# Fitting an antibody to an acidic face of MbtH

Aspartate and glutamate are comfortable in water, and a binder that covers them must repay the cost of displacing it. This site on an MbtH protein from Pseudonocardiaceae posed that problem, with acidic side chains scattered among prolines, tryptophans and exposed backbone.

Target sequence: MNTMTRFLRTEQTMAFPHGRLIASHDGVNFVLAPDGWDRLAGARPRHAMLVSREDAEDWCEREGWDLHLLDEVPATS

Starting antibody Fv: VH: QVQLVQSGAEVKKPGASVKVSCKASGYTFTDDRMNWMRQAPGQGLEWMGWIYPRNRYTTYADKFQGRVTFTLDTSISTAYMELSRLRSDDTAVYYCARLVFRPSSSYSYWGQGTLVTVSS VL: DVVMTQSPLSLPVTLGQPASISCRSSQSLLLTTGHSSLHWYLQKPGQSPQLLIYLASNRASGVPDRFSGSGSGTDFTLKISRVEAEDVGVYYCMQQFFKLATFGQGTKLEIK

Predicted complex (target, then binder):
């Protein structure tokens, strides 16, 4: 089992001017929403850029998210 | 020393609303989510939801969606829980709690509880 | 919704004997960290709940080592190696899996 979780940031859009945060683990992808992680049905969005854990934490702080959510990603759906 | 001090007991009639306060001290109020729980007499614990003080995002348990509202006054490090359209089965002790569960760091600090009695 | 089911709901135990409490969740509580988001609480009469075990198997600060937790995913167990009088109360498992949290029904431990 791959235990490494990867974080990605999507491109900015009108709806999400600073992008969205994605967590990826074992081919399952989640997008961060106000109440936590929402599972994505398909492949992650095109042009999402891999970011470090530290960059994901910085993004959470800037965007006002609880950075501890980065440790609450479900392993399975 | 982390401390959560809740407002005093309340007696309400059915149909009214109640607002319970929870004043935090001993930590940075905006660092962690604030949870709310309740416990009816002789019954188990129920989780009602949480609010994250930094961005005010909330999550409510489905059972309370539409009747409960969490608010904050960060200037006095205080969280509030308001439950509307009270019924007799809302009689319970209500708790606020700071709950953090990580391998390297865990905290479980509960307020002393606030008894809300709903009687006709 | 995640449903937490405890057994037994009533647990009379002879002082000094072991006790075991089971908790099952309706879906896996496994996190990508490899931990399970399952916690155990004791509520002594007239008190707020106190944390015993977090993330299935980690003993909270100040909790005696006669308390231990085990399990992963959906099935979890709290064990007390030797029950003492101060252990009387109601034990709850609690999941805090992502968006929502729920408690089990509680297990009332009493000395017979």
């Amino acid at each position: 089992m791959n235990t490494m979780t990867r974080f990605l940031r999507t491109e900015q859009t009108m709806a999400f001017p600073h992008g969205r945060l994605i967590a990826s683990h074992d081919g399952v992808n989640f997008v961060l929403a106000p109440d936590g992680w929402d599972r994505l049905a398909g492949a992650r969005p095109r042009h999402a850029m891999l970011v470090s854990r530290e960059d994901a934490e910085d993004w959470c702080e800037r965007e006002g998210w609880d950075l501890h959510l980065l440790d609450e990603v479900p392993a399975t759906s | 020393q982390v401390q959560l001090v809740q407002s005093g007991a309340e007696v309400k009639k059915p149909g009214a609303s109640v607002k319970v306060s929870c004043k935090a001290s001993g930590y940075t109020f905006t660092d962690d989510r604030m949870n709310w729980m309740r416990q009816a007499p002789g019954q188990g614990l129920e989780w009602m939801g949480w609010i994250y003080p930094r961005n005010r995002y909330t999550t409510y348990a489905d059972k309370f969606q539409g009747r409960v509202t969490f608010t904050l006054d960060t200037s006095i490090s205080t969280a509030y829980m308001e439950l509307s359209r009270l019924r007799s089965d809302d009689t319970a002790v209500y708790y606020c709690a700071r709950l953090v569960f990580r391998p390297s760091s865990s905290y479980s600090y509960w307020g002393q509880g606030t008894l809300v009695t709903v009687s006709s | 919704d995640v449903v937490m089911t405890q057994s037994p709901l009533s647990l009379p135990v002879t002082l000094g004997q072991p006790a075991s409490i089971s908790c099952r969740s309706s879906q896996s509580l496994l996190l990508t960290t490899g931990h399970s988001s399952l916690h155990w609480y004791l509520q002594k009469p007239g008190q707020s709940p106190q944390l015993l075990i977090y993330l299935a198997s980690n003993r909270a600060s100040g909790v005696p080592d006669r308390f231990s937790g085990s399990g992963s995913g959906t099935d979890f167990t709290l064990k007390i190696s030797r029950v003492e009088a101060e252990d009387v109360g109601v034990y709850y498992c609690m999941q805090q899996f992502f968006k929502l949290a729920t408690f089990g029904q509680g297990t009332k431990l009493e000395i017979k």

Binding was never measured, and all structures and outcomes here were computed predictions. Numbering is sequential along each chain. Binder residues are marked VH or VL, and unmarked residues belong to the target. Each variant was built on, and compared with, the best design so far.

## CDR-L3 and CDR-H1

VL F98Y added a hydroxyl to a ring that rested against target W37 and P74. In the prediction, it looked like a wash and was not kept. The tyrosine retained only P74, suggesting that packing against W37 was dispensable.

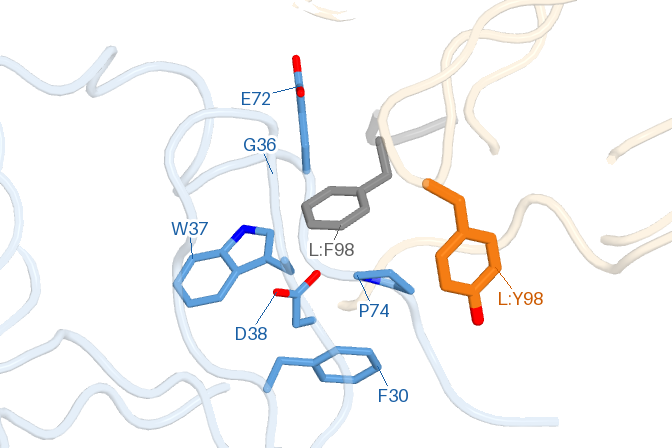
VL F98Y near W37 and P74, with the old side chain gray, the new one orange and target residues blue. Here and below, any dashes link polar atoms that lie close in one sampled model; the description keeps to bonds found in a majority of the models.

VH D31T removed an acid that grazed H68. It probably left predicted binding just as tight, and was dropped. Threonine only brushed D66 and H68. Neighbouring VH D32 gained a hydrogen bond to H68 but approached the like charge of D66, effects that may have cancelled.

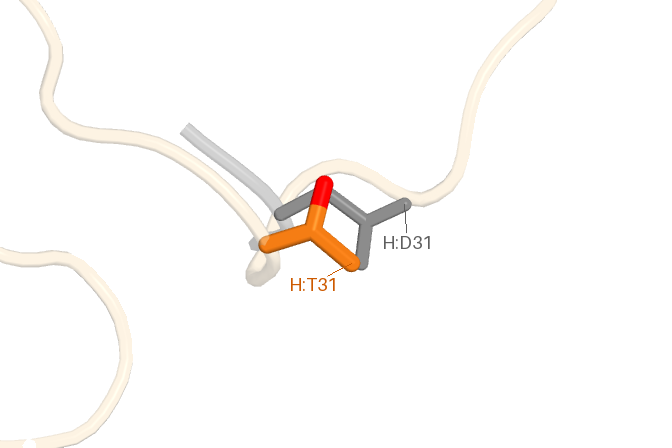
VH D31T, with no target residue close enough to draw.

## CDR-H2 and the light-chain loops

VH Y57I + VL L30M + VL T32L changed both chains. The tyrosine had lain against P34 and W65, and the leucine had packed and paired backbones with A75. The threonine had hydrogen-bonded to T5, paired backbones with V73 and nestled among H25, V73 and A75. Once these were introduced, modelled binding became weaker, and the variant was discarded. No reliable pose emerged, and no single replacement could be blamed.

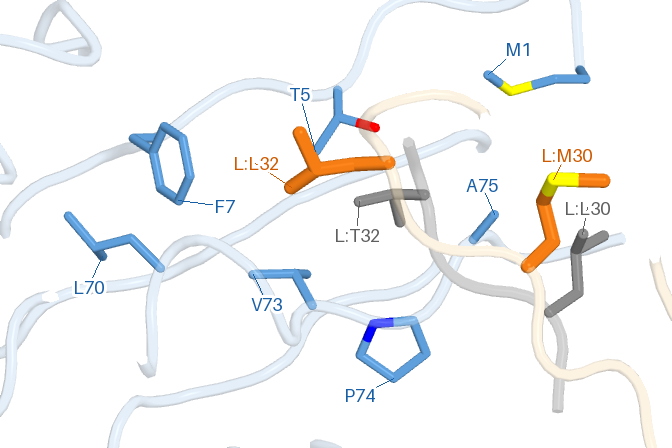
VL T32L + VL L30M near target T5, V73 and A75.

VH Y57R put a flexible cation in place of the ring against P34 and W65. Under this variant, the predicted interaction was strongly disfavoured, so tyrosine stayed. The pose was too uncertain to interpret, but this patch plausibly needed a ring despite the acids nearby.

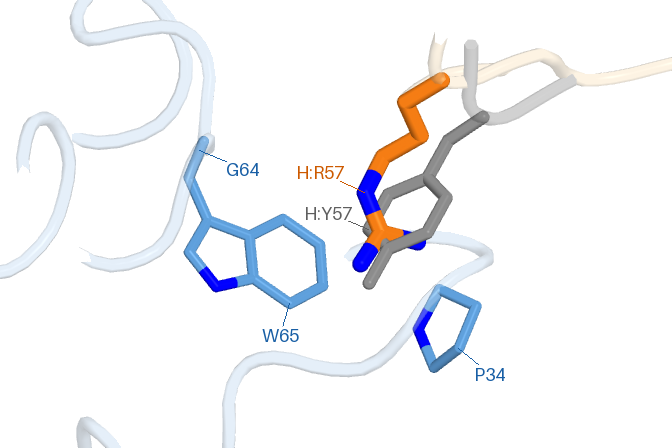
VH Y57R near target P34, G64 and W65.

VL F97L + VL F98M replaced two rings on P74, the second also touching W37. The computed result looked much the same, and neither was kept. Both new side chains still met P74, which apparently did not require aromatic partners.

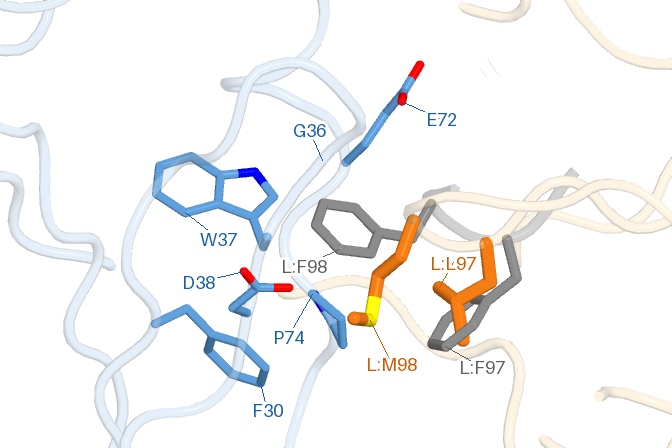
VL F97L + VL F98M near target W37 and P74.

VH Y52M + VL T32V + VL F98Q replaced, respectively, a ring on W65 and D66, the hydroxyl bonded to T5, and the ring on W37 and P74. Predicted affinity stayed about level, and the set was dropped. Methionine kept both partners. Valine lost T5 and A75 but preserved the V73 backbone bond, while glutamine bonded to the W37 backbone and VH R33 engaged D66 further. Gains may have balanced losses.

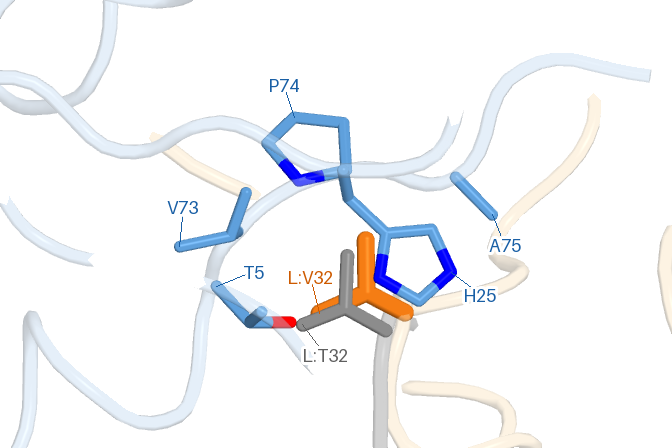
VL T32V near target T5, H25 and V73.

VH Y57D + VL K99E put acids in place of the ring on P34 and W65 and the lysine salt-bridged to D35 and D38. With these introduced, the design became a far weaker binder in the model and was rejected. There was no trustworthy pose. Lost packing and charge repulsion were likely causes, though their shares could not be separated.

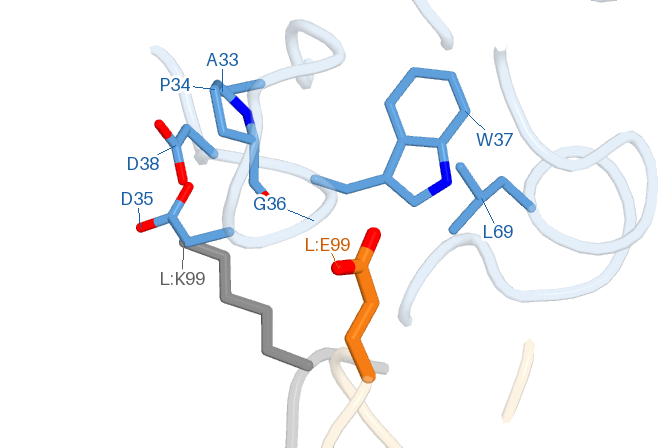
VL K99E near target D35 and D38.

## Around CDR-L1

VL L31Y enlarged a side chain lying against E72. Under this variant, the computed interaction was favoured, and it became the best design so far. Tyrosine met the same residue, while VH Y57 lost contact with W65, so the contacts did not explain the gain. A broad ring with a polar tip may have suited the glutamate better.

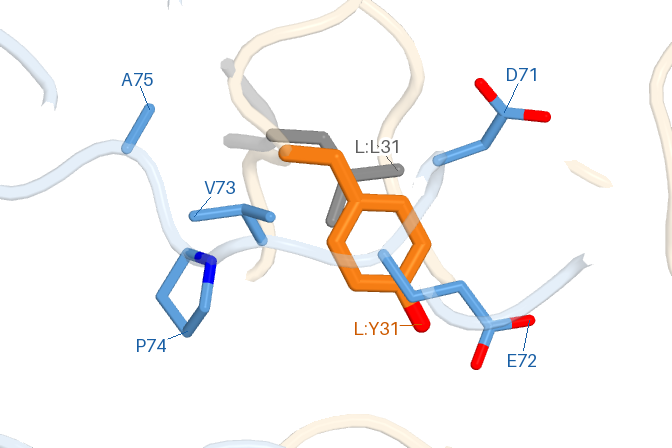
VL L31Y near target D71, E72 and V73.

VL Y31L + VL T33S restored leucine beside E72 and trimmed a threonine resting on D71. The prediction looked like a step backward, and the pair was dropped. Leucine still met E72, but serine found no lasting partner. Undoing the tyrosine could have accounted for the decline, leaving the serine's role uncertain.

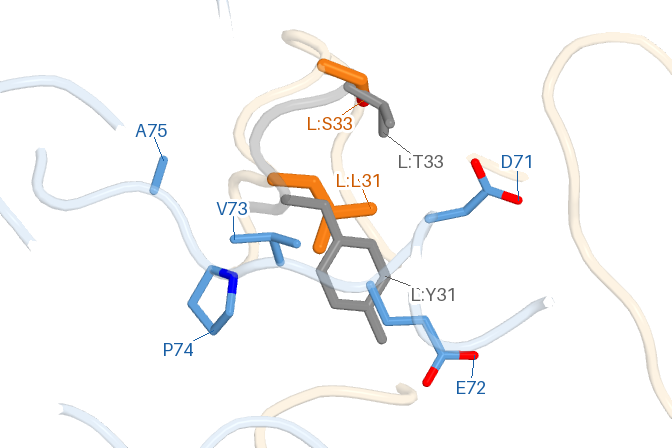
VL Y31L + VL T33S near target D71 and E72.

VH R54S + VL L30F changed an arginine against G64 and the leucine on A75. This probably left the modelled complex less tightly bound, and was not kept. Serine gained a bond to the G64 backbone, while phenylalanine kept the A75 backbone bond but lost the packing. VH D32 also approached D66, so poorer charge balance may have contributed.

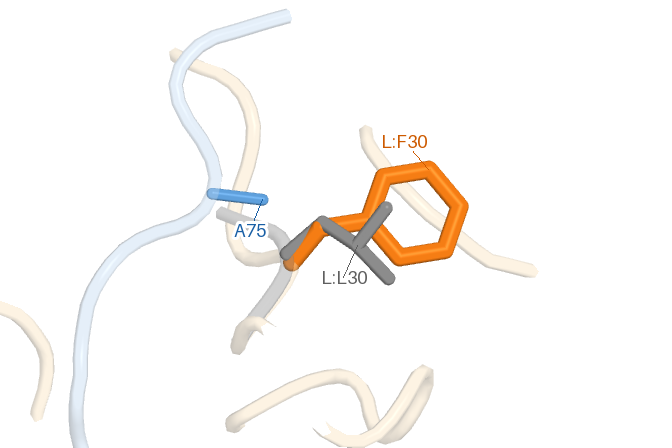
VL L30F beside target A75.

## The acidic stretch around target D66 and E72

VH D31R + VH Y52N + VL Q96R placed arginines at two positions without stable contacts and shortened the tyrosine against D66. Once they were introduced, predicted binding became tighter, and all three were carried forward. VL R96 formed a salt bridge with E72, whereas VH R31 and VH N52 only skimmed D66 and G64, respectively. VH F101 settled onto D66, H68 and L69, and VH R102 lost its bond to H68. The new bridge was an attractive explanation, but no variant isolated it.

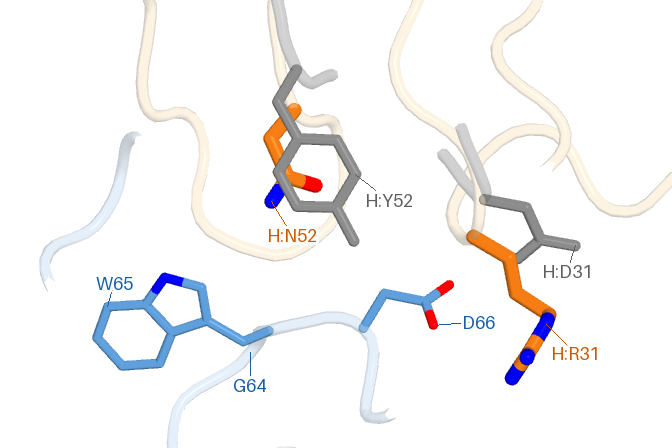
VH D31R + VH Y52N near target G64, W65 and D66.

VH W50M + VH F101R replaced a tryptophan on D35 and a phenylalanine spanning D66, H68, L69 and E72. The modelled interaction was heavily disfavoured, so both rings stayed. Methionine made no lasting contact. Arginine bridged to D66 but gave up L69 and E72, and VH R54 lost its bridge to E61. An added charge pair apparently could not repay the lost packing.

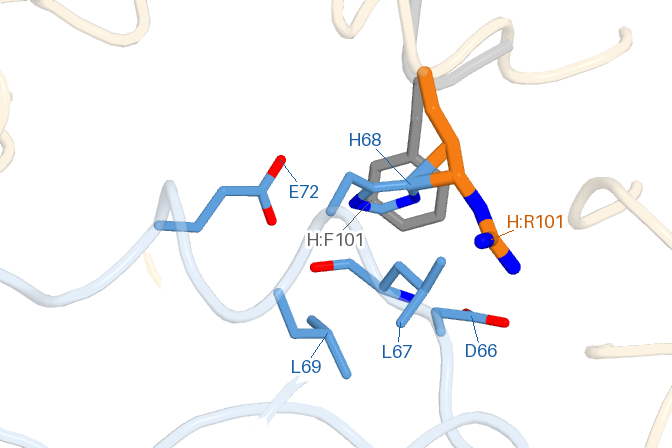
VH F101R near target D66, H68, L69 and E72.

## The target's C-terminal tail

VL Y31L + VL T32V + VL T33S altered consecutive residues whose partners included E72, T5 and D71, respectively. In the model, this looked like a setback, and it was discarded. Leucine kept E72, valine kept its packing and backbone bond but lost T5, and serine scarcely reached D71. Losing the tyrosine was again a plausible contributor.

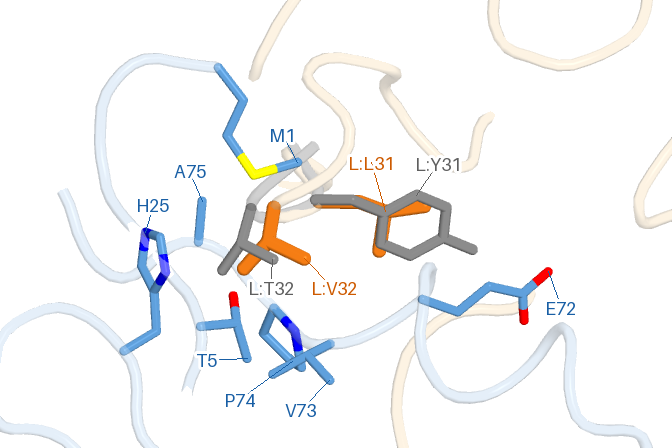
VL Y31L + VL T32V near target T5, H25, E72 and V73.

VH S104T + VL F97L changed a serine with no regular partner and a ring on P74. The pair probably tightened predicted binding, and became the best design so far. Locally little changed, as threonine stayed unengaged and leucine met P74. Elsewhere, VH W50 reached W65, and VH N52 and VH N55 gained bonds to the backbones of G64 and E63, respectively. The benefit may have come from a shift in overall fit, creditable to neither replacement alone.

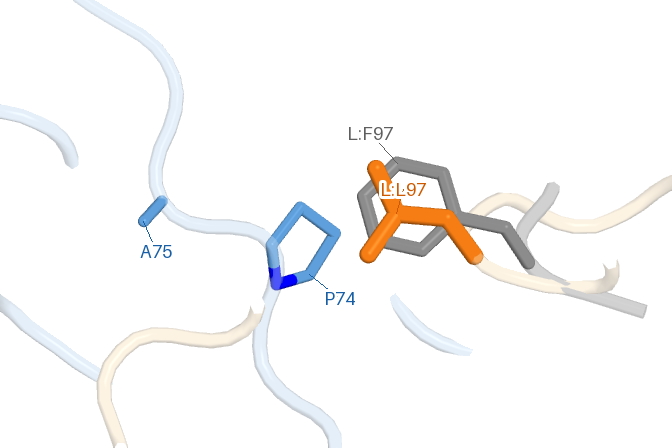
VL F97L near target P74 and A75.

## The polar side chains of CDR-H2 and CDR-H3

VH N52L + VH S105I put hydrocarbons in place of groups hydrogen-bonded to the G64 backbone and to E72. With both introduced, computed binding became much weaker, and the pair was rejected. Both bonds vanished, although leucine lay against W65 and D66 and VH R33 bridged to D66 and E72. Those gains apparently could not replace the original network.

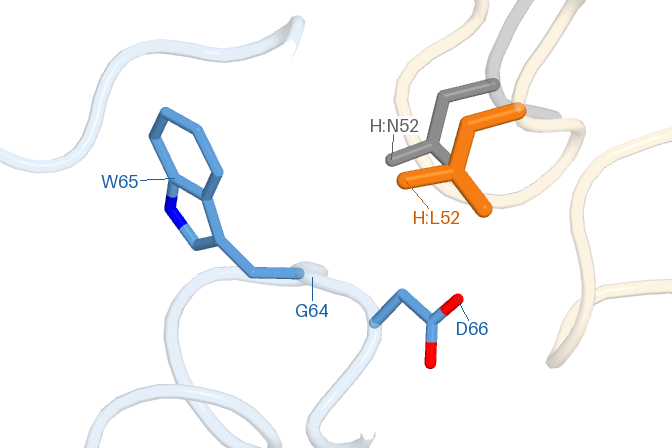
VH N52L near target G64, W65 and D66.

VH N55S + VH S105D + VL L97Y changed the asparagine bonded to the E63 and G64 backbones, the serine bonded to E72, and the leucine on P74. Under this variant, predicted binding was sharply disfavoured, and nothing was kept. Tyrosine added a bond to the A75 backbone, but VH S55 merely brushed P34 and VH D105 had no steady partner. Lost hydrogen bonds, and perhaps repulsion from E72, offered likely reasons.

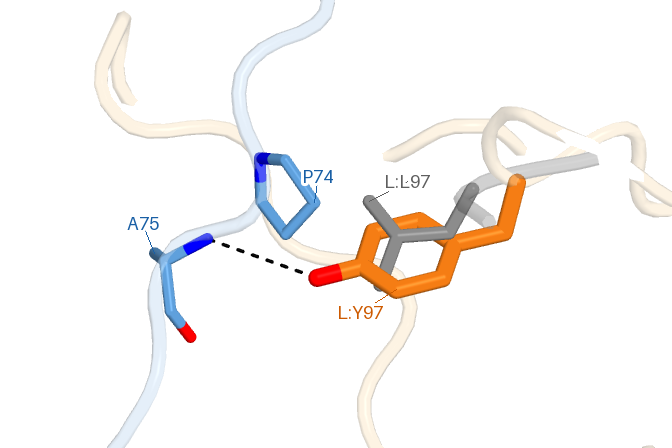
VL L97Y near target P74 and A75.

VH S105I alone removed the hydroxyl bonded to E72. The prediction looked like a large step backward, so serine stayed. Isoleucine found no stable contact, and the CDR-H2 contacts gained earlier with W65, G64 and E63 disappeared, although VH R102 gained bonds to D66 and H68. The small serine may therefore have helped seat the wider heavy-chain surface.

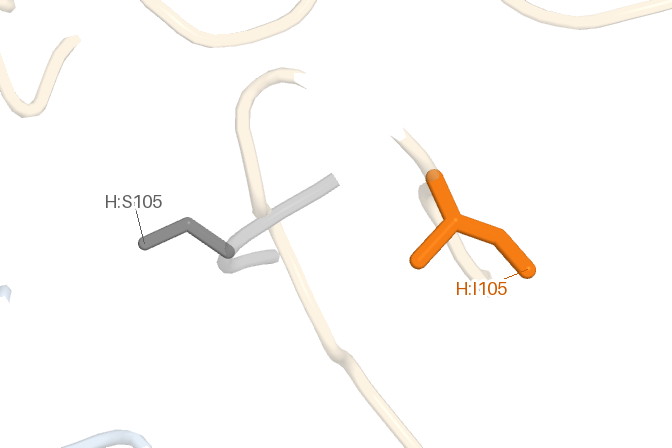
VH S105I, with the old binder laid onto the new pose and no target residue close enough to draw.

## The whole interface

The best design overall carried VH D31R + Y52N + S104T and VL L31Y + Q96R + F97L, and was predicted to be far better than the start.

Its sequence: VH: QVQLVQSGAEVKKPGASVKVSCKASGYTFTRDRMNWMRQAPGQGLEWMGWINPRNRYTTYADKFQGRVTFTLDTSISTAYMELSRLRSDDTAVYYCARLVFRPTSSYSYWGQGTLVTVSS VL: DVVMTQSPLSLPVTLGQPASISCRSSQSLLYTTGHSSLHWYLQKPGQSPQLLIYLASNRASGVPDRFSGSGSGTDFTLKISRVEAEDVGVYYCMQRLFKLATFGQGTKLEIK

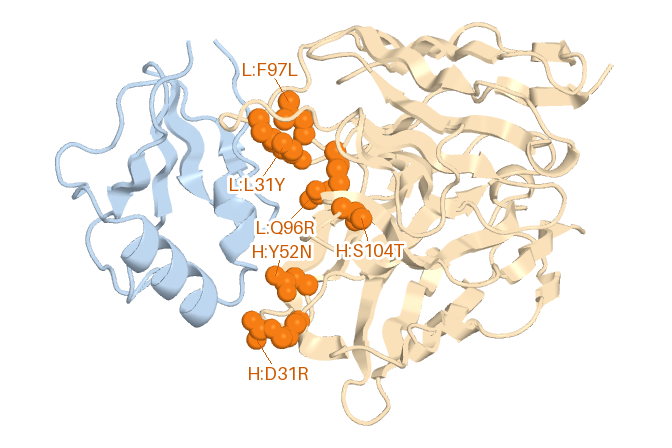
The final complex, with the target pale blue, the binder pale orange and side chains that differ from the start as orange spheres.

The predictions favoured positive charges placed against particular acids: VH R31 and VH R54 at E61, VH R54 also at D66, VH R102 at D71, VL R96 at E72, and VL K99 at D35 and D38. They also favoured small hydrogen-bonding groups, most clearly VH S105 at E72, with less direct support for VH N52 and VH N55 along the target backbone.

Aromatic rings were preferred at VH Y57 and VL Y31, and, on joint evidence, at VH W50 and VH F101. VL L30 and VL T32 held the target's tail through backbone pairing, while VL positions 97 and 98 accepted several side chains against P74.

The predictions argued against a bulky hydrocarbon at VH 105, against arginine in place of the heavy-chain rings at 57 and probably 101, and, from combined replacements only, against new acids facing the target's own.